Nanobody mutations at an acidic, partly hydrophobic site on a peptidase C39 domain

This site asks a binder to cover hydrophobic side chains while accommodating the carboxylates around them. Burying nonpolar surface is favorable, but stripping water from an acid is costly unless a polar partner takes its place. The target is a peptidase C39 domain-containing protein from Cyanophyceae, possibly just one domain of it, and the binder is a 114-residue nanobody. All structures and binding outcomes here are computed, and none has been checked by experiment.

Target sequence: MSFLGQNQAKLSSWQFIEMWVDPTSDLPYVLMLVGDVDGSYKIYDPTEGYKIVYSEQDYEKVKDFLLEDEYVQIGNRYQEDERNPLVA

Starting nanobody: QVQLVESGGGLVQVGGSLRLSCVVSGSVKRLFFMGWYRQAPGKRREMVADISYQGNAEYAGSVKGRFTISRDNAKKTSYLQMNNVKPEDTGVYYCRLASPGIYWGQGTQVTVSS

Predicted structure:
């Protein structure tokens, strides 16, 4: 069932991951958008030690940040529950 | 292309203050991270301060409370305010930009004298 009654923020910080790429440069630049269980959305830069580039409470604002710089999503959103394929 | 122009380096007395500036010019969209690194003779280049697009700053432990990084996104500029400088702050200070790709300035000398 749900994690109601637990301090879930301590156990798991993310709910889903999306990978975004800027394909307009000669060497594509990749960013990671993470939806956290607390309802925040953060863009991480893997090449900079996963530092946070941009964070908002509204997914559409975070997505617009990426779209304004011509990023495109690669593949599908990866949900936290997919980490354990035995429960699929 | 992207160019980083540093200014503000020079000689400063122990306990004094100095402000470094780095102006970014050229074709860039967002300036994800702007930062300052330094290198003393015979040592590795080390991070001094870094600031995200939204203004979240990180500092090396040796400069916390003495140095402040800031940025002006409209001017594409970062600043390093160095207060209460110590002899160990002597070195070449490099501006760093991480925005699709990594760019370095050519460095500016900071010398702390007693």
């Amino acid at each position: 069932m749900s994690f109601l009654g637990q301090n879930q923020a301590k156990l798991s910080s993310w709910q889903f991951i999306e990978m975004w790429v800027d394909p307009t440069s000669d060497l594509p630049y990749v960013l990671m958008l993470v939806g956290d269980v607390d309802g925040s959305y953060k863009i991480y830069d893997p090449t900079e030690g996963y530092k946070i580039v941009y964070s908002e409470q509204d997914y559409e604002k975070v997505k617009d940040f990426l779209l304004e710089d011509e990023y495109v999503q690669i593949g599908n959103r990866y949900q936290e529950d997919e980490r354990n394929p035995l429960v699929a | 292309q992207v160019q980083l122009v540093e200014s503000g380096g020079g000689l400063v007395q122990v306990g004094g203050s100095l402000r470094l500036s780095c102006v970014v010019s050229g074709s860039v969209k967002r300036l994800f991270f702007m930062g300052w690194y330094r290198q003393a003779p015979g040592k590795r280049r080390e991070m001094v301060a870094d600031i995200s697009y939204q203004g979240n700053a990180e500092y090396a432990g040796s400069v916390k409370g003495r140095f402040t990084i800031s940025r002006d996104n409209a001017k594409k500029t970062s600043y390093l305010q160095m207060n209460n400088v110590k002899p160990e702050d002597t070195g070449v200070y490099y501006c760093r930009l991480a925005s699709p790709g990594i760019y370095w300035g050519q460095g500016t000398q900071v010398t702390v004298s007693s």

Residues are numbered sequentially along each chain, not by an antibody scheme. On the target, Y29, L31, V53 and Y54 from the strands join helical F65 and loop residue Y71 to form the nonpolar surface. Around them lie the acids D22, D45, E48, E68, D69 and E70, and the lysine K51. Each variant is built on the best design so far, called the incumbent, and compared with it. Mutations are always in the binder.

The first variant, F33→Y in CDR1, is predicted to impair binding. The original phenylalanine lies against the target's D45, E48, K51, I52 and V53. With tyrosine the model cannot place the nanobody reliably, so there are no new contacts to examine. The added hydroxyl may be hard to accommodate here.

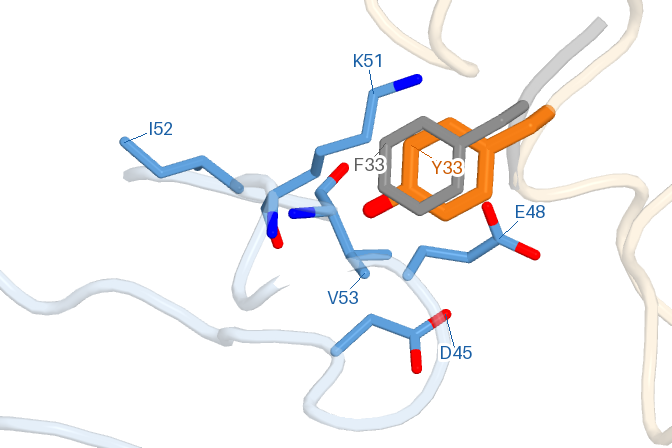
Binder mutation F33→Y near target D45, E48, K51, I52 and V53, with the old side chain gray, the new one orange and target residues blue. Dashes in these pictures mark polar contacts in a single prediction; only those that persist from model to model count as bonds in the text.

Combining K29→P with F33→Y, both in CDR1, is expected to hurt. In the incumbent, K29 forms a salt bridge with the target's E70 and a hydrogen bond to the backbone of D69, and a proline side chain can do neither. The binding mode is again uncertain. Since F33→Y already hurts alone, the proline's own effect is unknown.

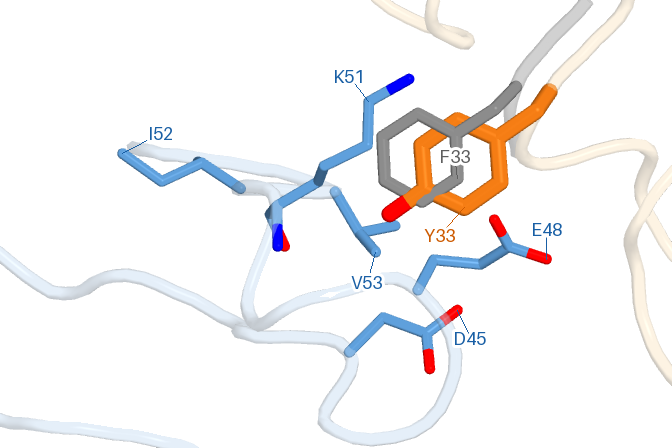
The F33→Y mutation of this pair, with target D45, E48, K51, I52 and V53.

With Q54→W in CDR2, predicted binding is much weaker. The glutamine rests on the target's Y54 and hydrogen-bonds to the backbone of S55. No dependable complex emerges with tryptophan, whose rigid indole probably cannot reproduce that bond from a slender, flexible side chain.

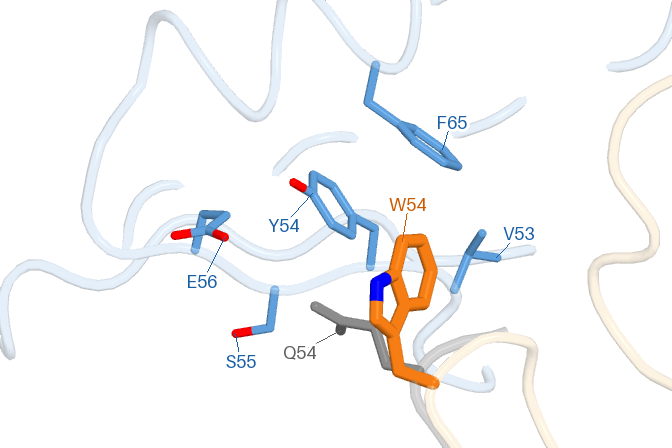
Q54→W beside target V53, Y54, S55, E56 and F65.

F33→W is expected to give a weaker binder. The model finds no trustworthy arrangement to replace the phenylalanine's contacts with the target's D45, E48 and K51 to V53. Together with the tyrosine result, this suggests little tolerance for a larger, more polar ring.

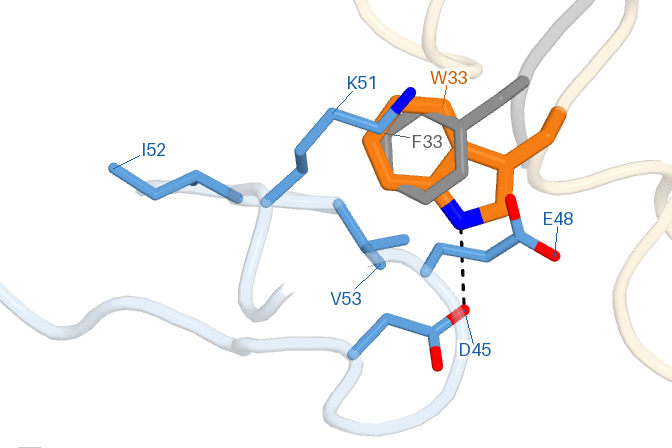
F33→W among target D45, E48, K51, I52 and V53.

The Q54→Y variant is less likely to bind, by the model, and its placement is also unresolved. Both aromatics tried here do worse than glutamine, so its bond to the target's S55 backbone may matter more than extra ring surface beside target Y54.

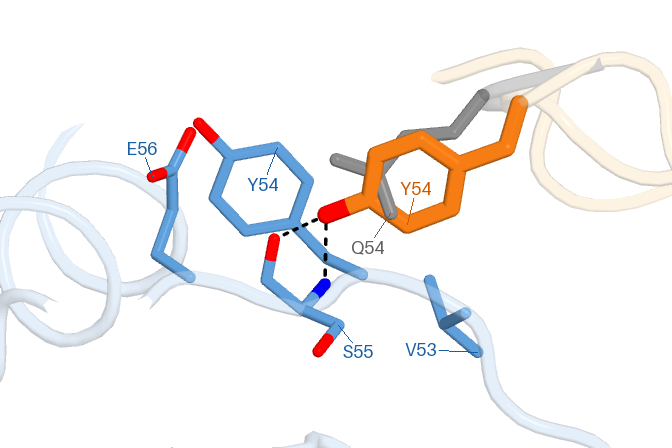
Q54→Y next to target V53, Y54, S55 and E56.

F32→L in CDR1 is predicted to improve binding. The phenylalanine touches the target's Y29, L31, V53, F65 and Y71, and leucine keeps all of these but Y71. Nearby, binder K29 reaches the target's D22, and binder R30 gains a hydrogen bond to the backbone of F65. The smaller side chain plausibly lets the loop settle better while still covering the hydrophobic patch. This variant becomes the incumbent.

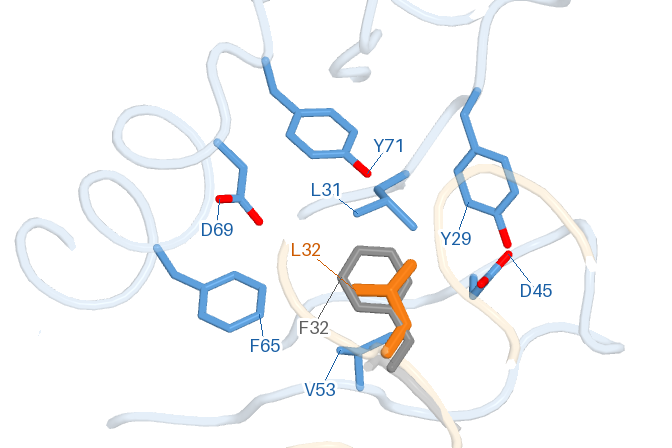
F32→L with target Y29, L31, D45, V53, F65, D69 and Y71.

Pairing the reversion L32→F with A98→S in CDR3 is expected to hurt. The ring regains the target's Y71, and the serine adds a hydrogen bond to E48, which alanine only touches. However, binder R30 loses its hydrogen bonds to the F65 backbone and from its own backbone to D69. That fits the idea that phenylalanine holds CDR1 in a poorer position, although the serine's share is not isolated.

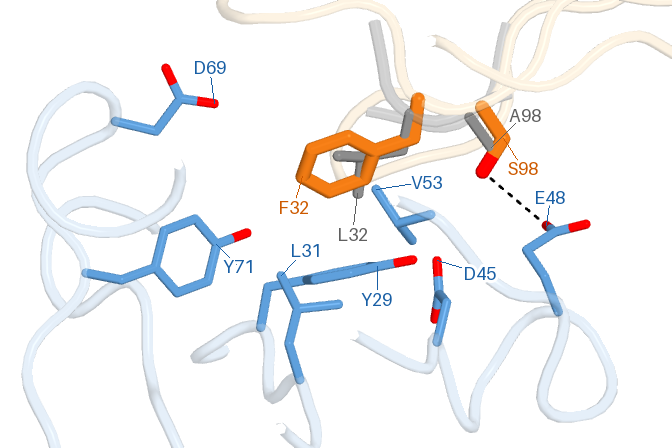
L32→F and A98→S with target Y29, L31, D45, E48, V53, D69 and Y71.

E58→D in CDR2 leaves predicted binding about the same. The glutamate only grazes the target's K51, whereas the shorter aspartate forms a salt bridge with it. Such a pair may gain little because both charges are already well served by water. The incumbent keeps its glutamate.

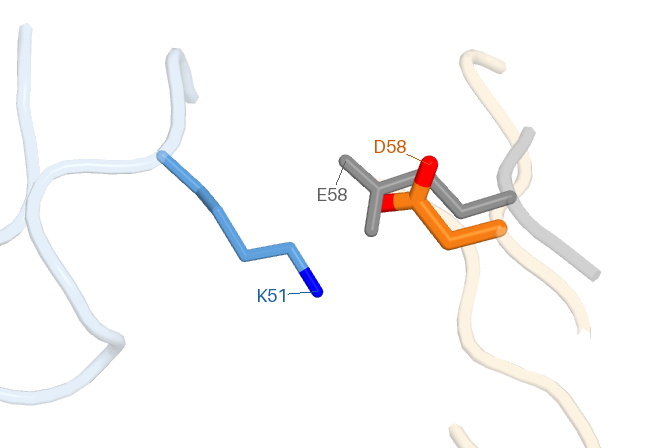
E58→D and target K51.

S52→Y, also in CDR2, is expected to be a far weaker binder. The serine makes only glancing contact with the target's I52 and V53, and with tyrosine the model reaches no reliable complex. A lightly contacting residue does not necessarily have free space beside it, and the ring probably does not fit.

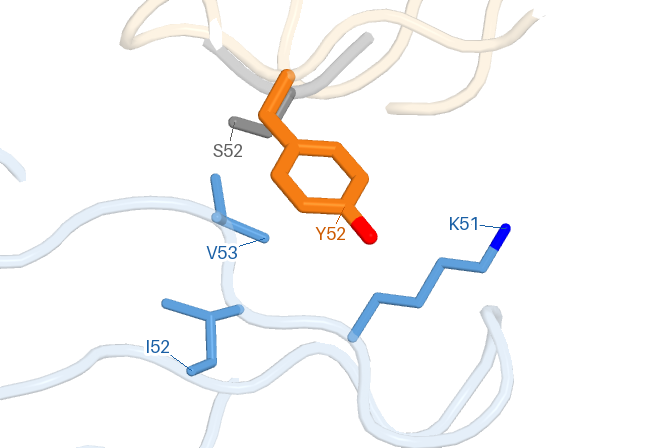
S52→Y near target K51, I52 and V53.

Predicted binding is weaker with F33→P. Of the phenylalanine's target partners, proline retains only V53. The loop's other contacts shift too: binder L31 picks up the target's I43, Y54 and F65, while binder K29, R30 and L32 lose contact with the target's D22, D69 and L31, respectively. The new contacts apparently do not make up for the missing ring and the disturbed loop.

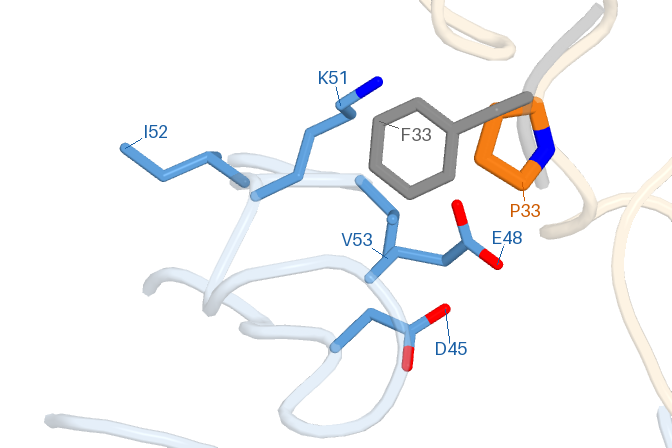
F33→P with target D45, E48, K51, I52 and V53.

G101→A in CDR3 is predicted to impair binding. Glycine just brushes the target's Y29, and alanine has no consistent partner. The losses appear in CDR1, where R30 gives up its bond to the target's F65 backbone and L32 its contact with target L31. Glycine may permit a backbone shape that helps both loops fit, but the contacts do not establish this.

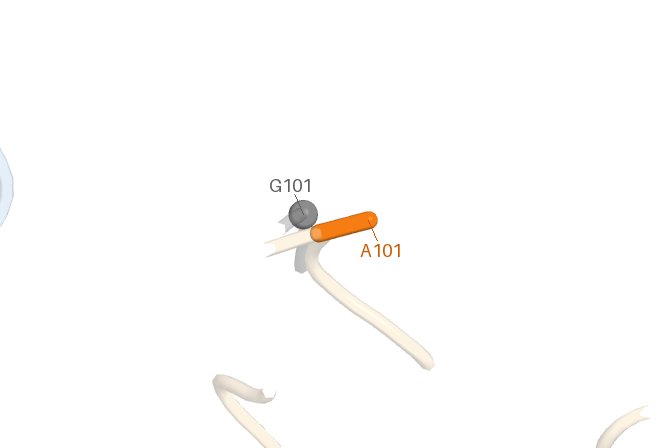
G101→A, with no target residue near enough to be drawn.

E58→D together with P100→S in CDR3 is more likely to bind, by the model. Proline simply leans on the target's Y29. Serine keeps that contact and hydrogen-bonds to D22 and Y71, while binder D58 again pairs with K51. Binder I102 also reaches the target's T47, though F33 loses target I52 and binder D50 comes close to the like-charged E48. Because E58→D alone changes little, the serine probably supplies most of the gain by satisfying polar groups at the edge of the hydrophobic patch. Both mutations pass into the incumbent.

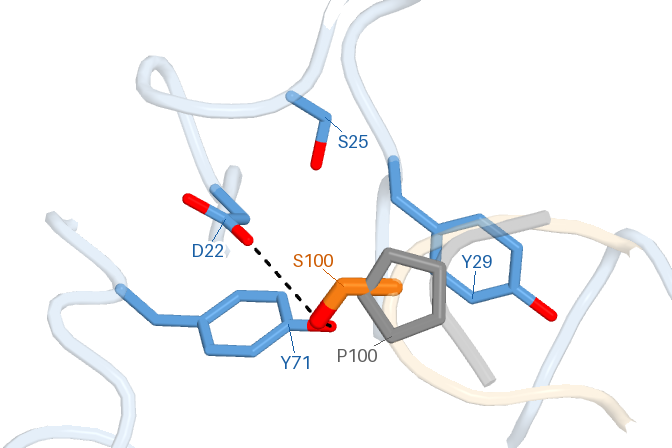
P100→S with target D22, S25, Y29 and Y71.

S100→T is expected to hurt. Threonine touches the target's D22, Y29 and Y71 but makes neither of the serine's hydrogen bonds. Its extra methyl may turn the hydroxyl away from those partners. The close approach of binder D50 to target E48 disappears, yet that relief does not appear to compensate.

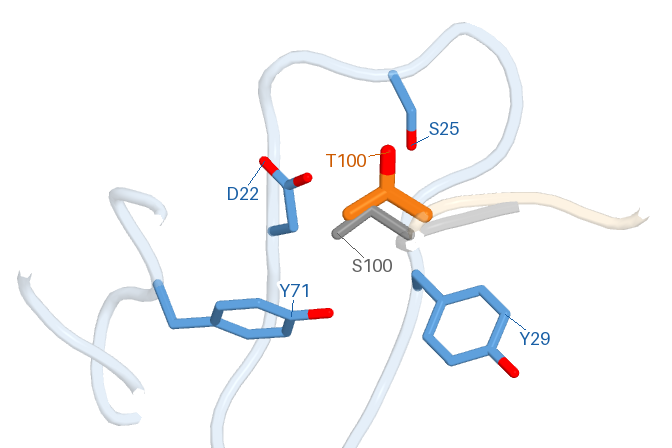
S100→T beside target D22, S25, Y29 and Y71.

R30→H in CDR1 is expected to give a stronger binder. Arginine forms salt bridges with the target's E68 and D69. Histidine hydrogen-bonds to both instead, adds close contact with E68, and preserves the contact with F65 and the backbone-mediated bonds to F65 and D69. A compact ring may fit this helix better and lose less freedom on binding than a long arginine, so even an acidic patch need not favor a full positive charge. H30 joins the incumbent.

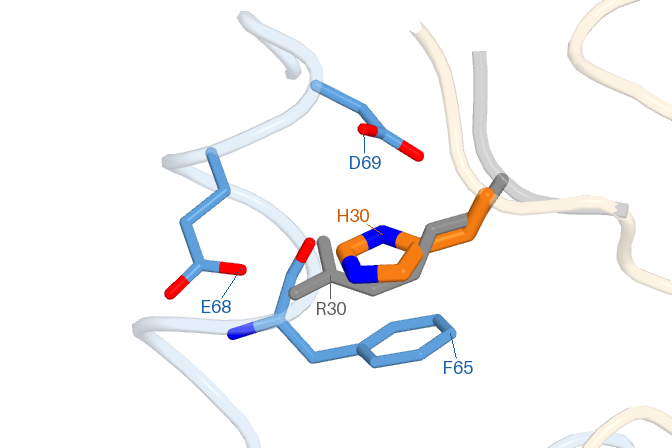
R30→H against target F65, E68 and D69.

L32→I is predicted to impair binding severely. Leucine spans the target's Y29, L31, V53 and F65, but its isomer reaches only V53, and binder I102 loses the target's T47. Isoleucine branches next to the backbone, which probably puts its bulk in the wrong place for a patch that both leucine and phenylalanine can cover.

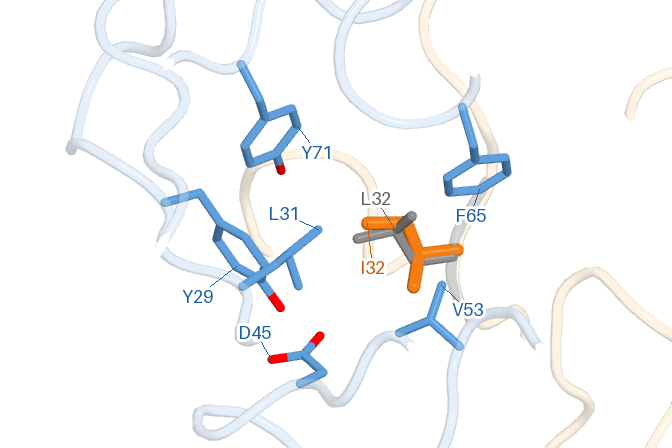
L32→I with target Y29, L31, D45, V53, F65 and Y71.

F33→Y, now made on this incumbent, is expected to be a much weaker binder. This time the contacts can be read: tyrosine keeps the target's D45, E48, K51 and V53 and adds a hydrogen bond to D45. Meanwhile, binder H30 loses its bond to the F65 backbone and binder L32 loses the target's Y29. Making room for the hydroxyl seems to displace CDR1, at a cost greater than the new bond repays.

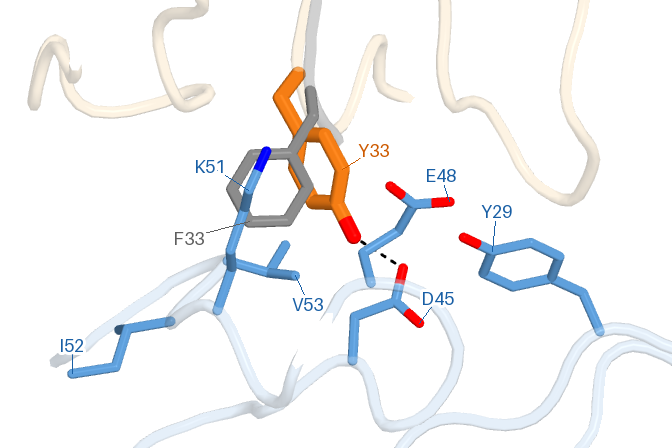
F33→Y among target Y29, D45, E48, K51, I52 and V53.

R96→S in CDR3 makes essentially no difference to predicted binding. The arginine's salt bridge with the target's E48 disappears, and serine finds no lasting contact in its place. The bridge apparently contributes little net benefit, and the incumbent stays as it is.

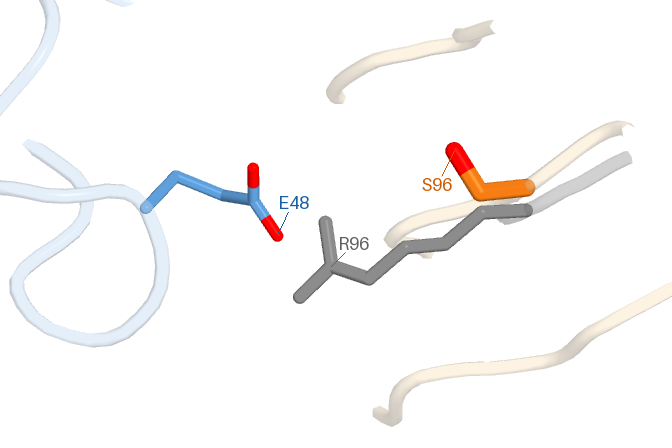
R96→S and target E48.

With R96→N, predicted binding is likewise about level. Asparagine also gives up the bridge to the target's E48 without replacing it, which supports the view that this charge pair is dispensable. R96 is retained.

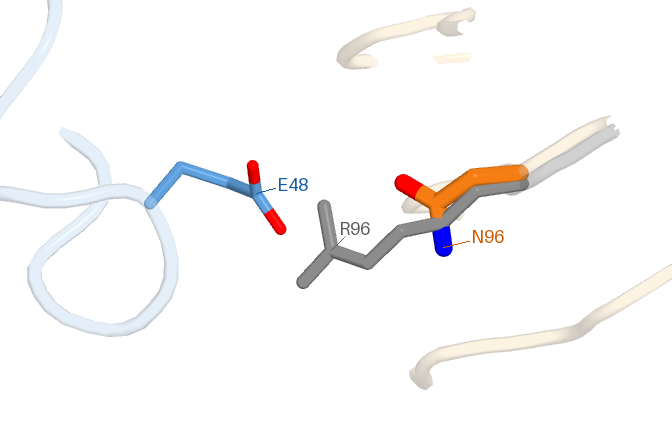
R96→N near target E48.

H30→P in CDR1 combined with I102→T in CDR3 is far less likely to bind, by the model. Proline still touches the target's F65 and D69 but makes none of the histidine's hydrogen bonds, as it has neither a polar side chain nor a backbone NH. Threonine leaves the target's T47 and only skims E48. Binder S100 gains contact with target Y29, while binder K29 loses close contact with D69 and D58 loses its bridge to K51. The missing hydrogen bonds are a plausible cause, but the two mutations cannot be separated.

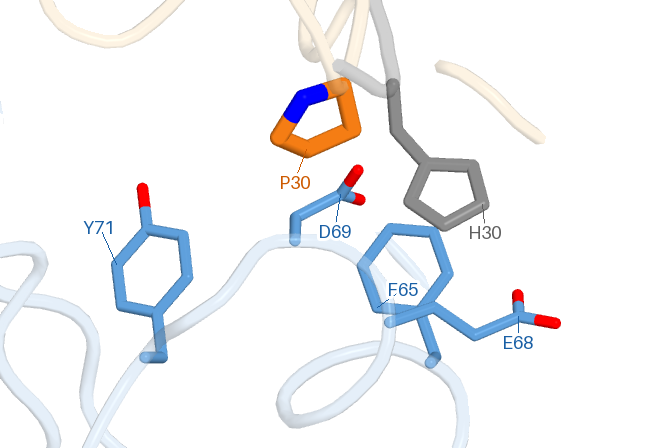
H30→P with target F65, E68, D69 and Y71.

The best design overall carries R30→H, F32→L, E58→D and P100→S. It is expected to be a much stronger binder than the starting nanobody, and its interface is modelled with confidence.

Final nanobody: QVQLVESGGGLVQVGGSLRLSCVVSGSVKHLLFMGWYRQAPGKRREMVADISYQGNADYAGSVKGRFTISRDNAKKTSYLQMNNVKPEDTGVYYCRLASSGIYWGQGTQVTVSS

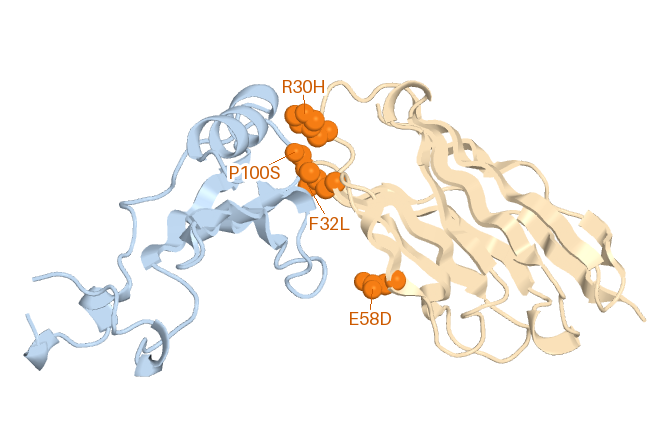
The whole final complex, with the target pale blue, the binder pale orange and side chains that differ from the start shown as orange spheres.

The predictions favor an interface centered on CDR1, where shape matters more than size. Binder position 32 does best with leucine over the target's Y29, L31, V53 and F65, and position 33 with unsubstituted phenylalanine against D45, E48, K51 and V53. At position 30, histidine is favored for hydrogen-bonding to the F65, E68 and D69 stretch of helix. Beside it, K29 reaches the target's D22, T24 and D69, though it is never varied alone.

Around that core, the predictions favor modest side chains with well-placed polar groups: serine at 100 for the target's D22 and Y71, and glutamine at 54 for the S55 backbone. Serine at 52 and glycine at 101 are best left small. The salt bridges from positions 58 and 96 appear optional on their own. The changes to avoid are the larger aromatics tried at 33, 52 and 54, branching next to the backbone at 32 and 100, and proline at 33 and possibly 30. A new hydrogen bond is also a poor trade when it comes with the loss of CDR1's existing contacts.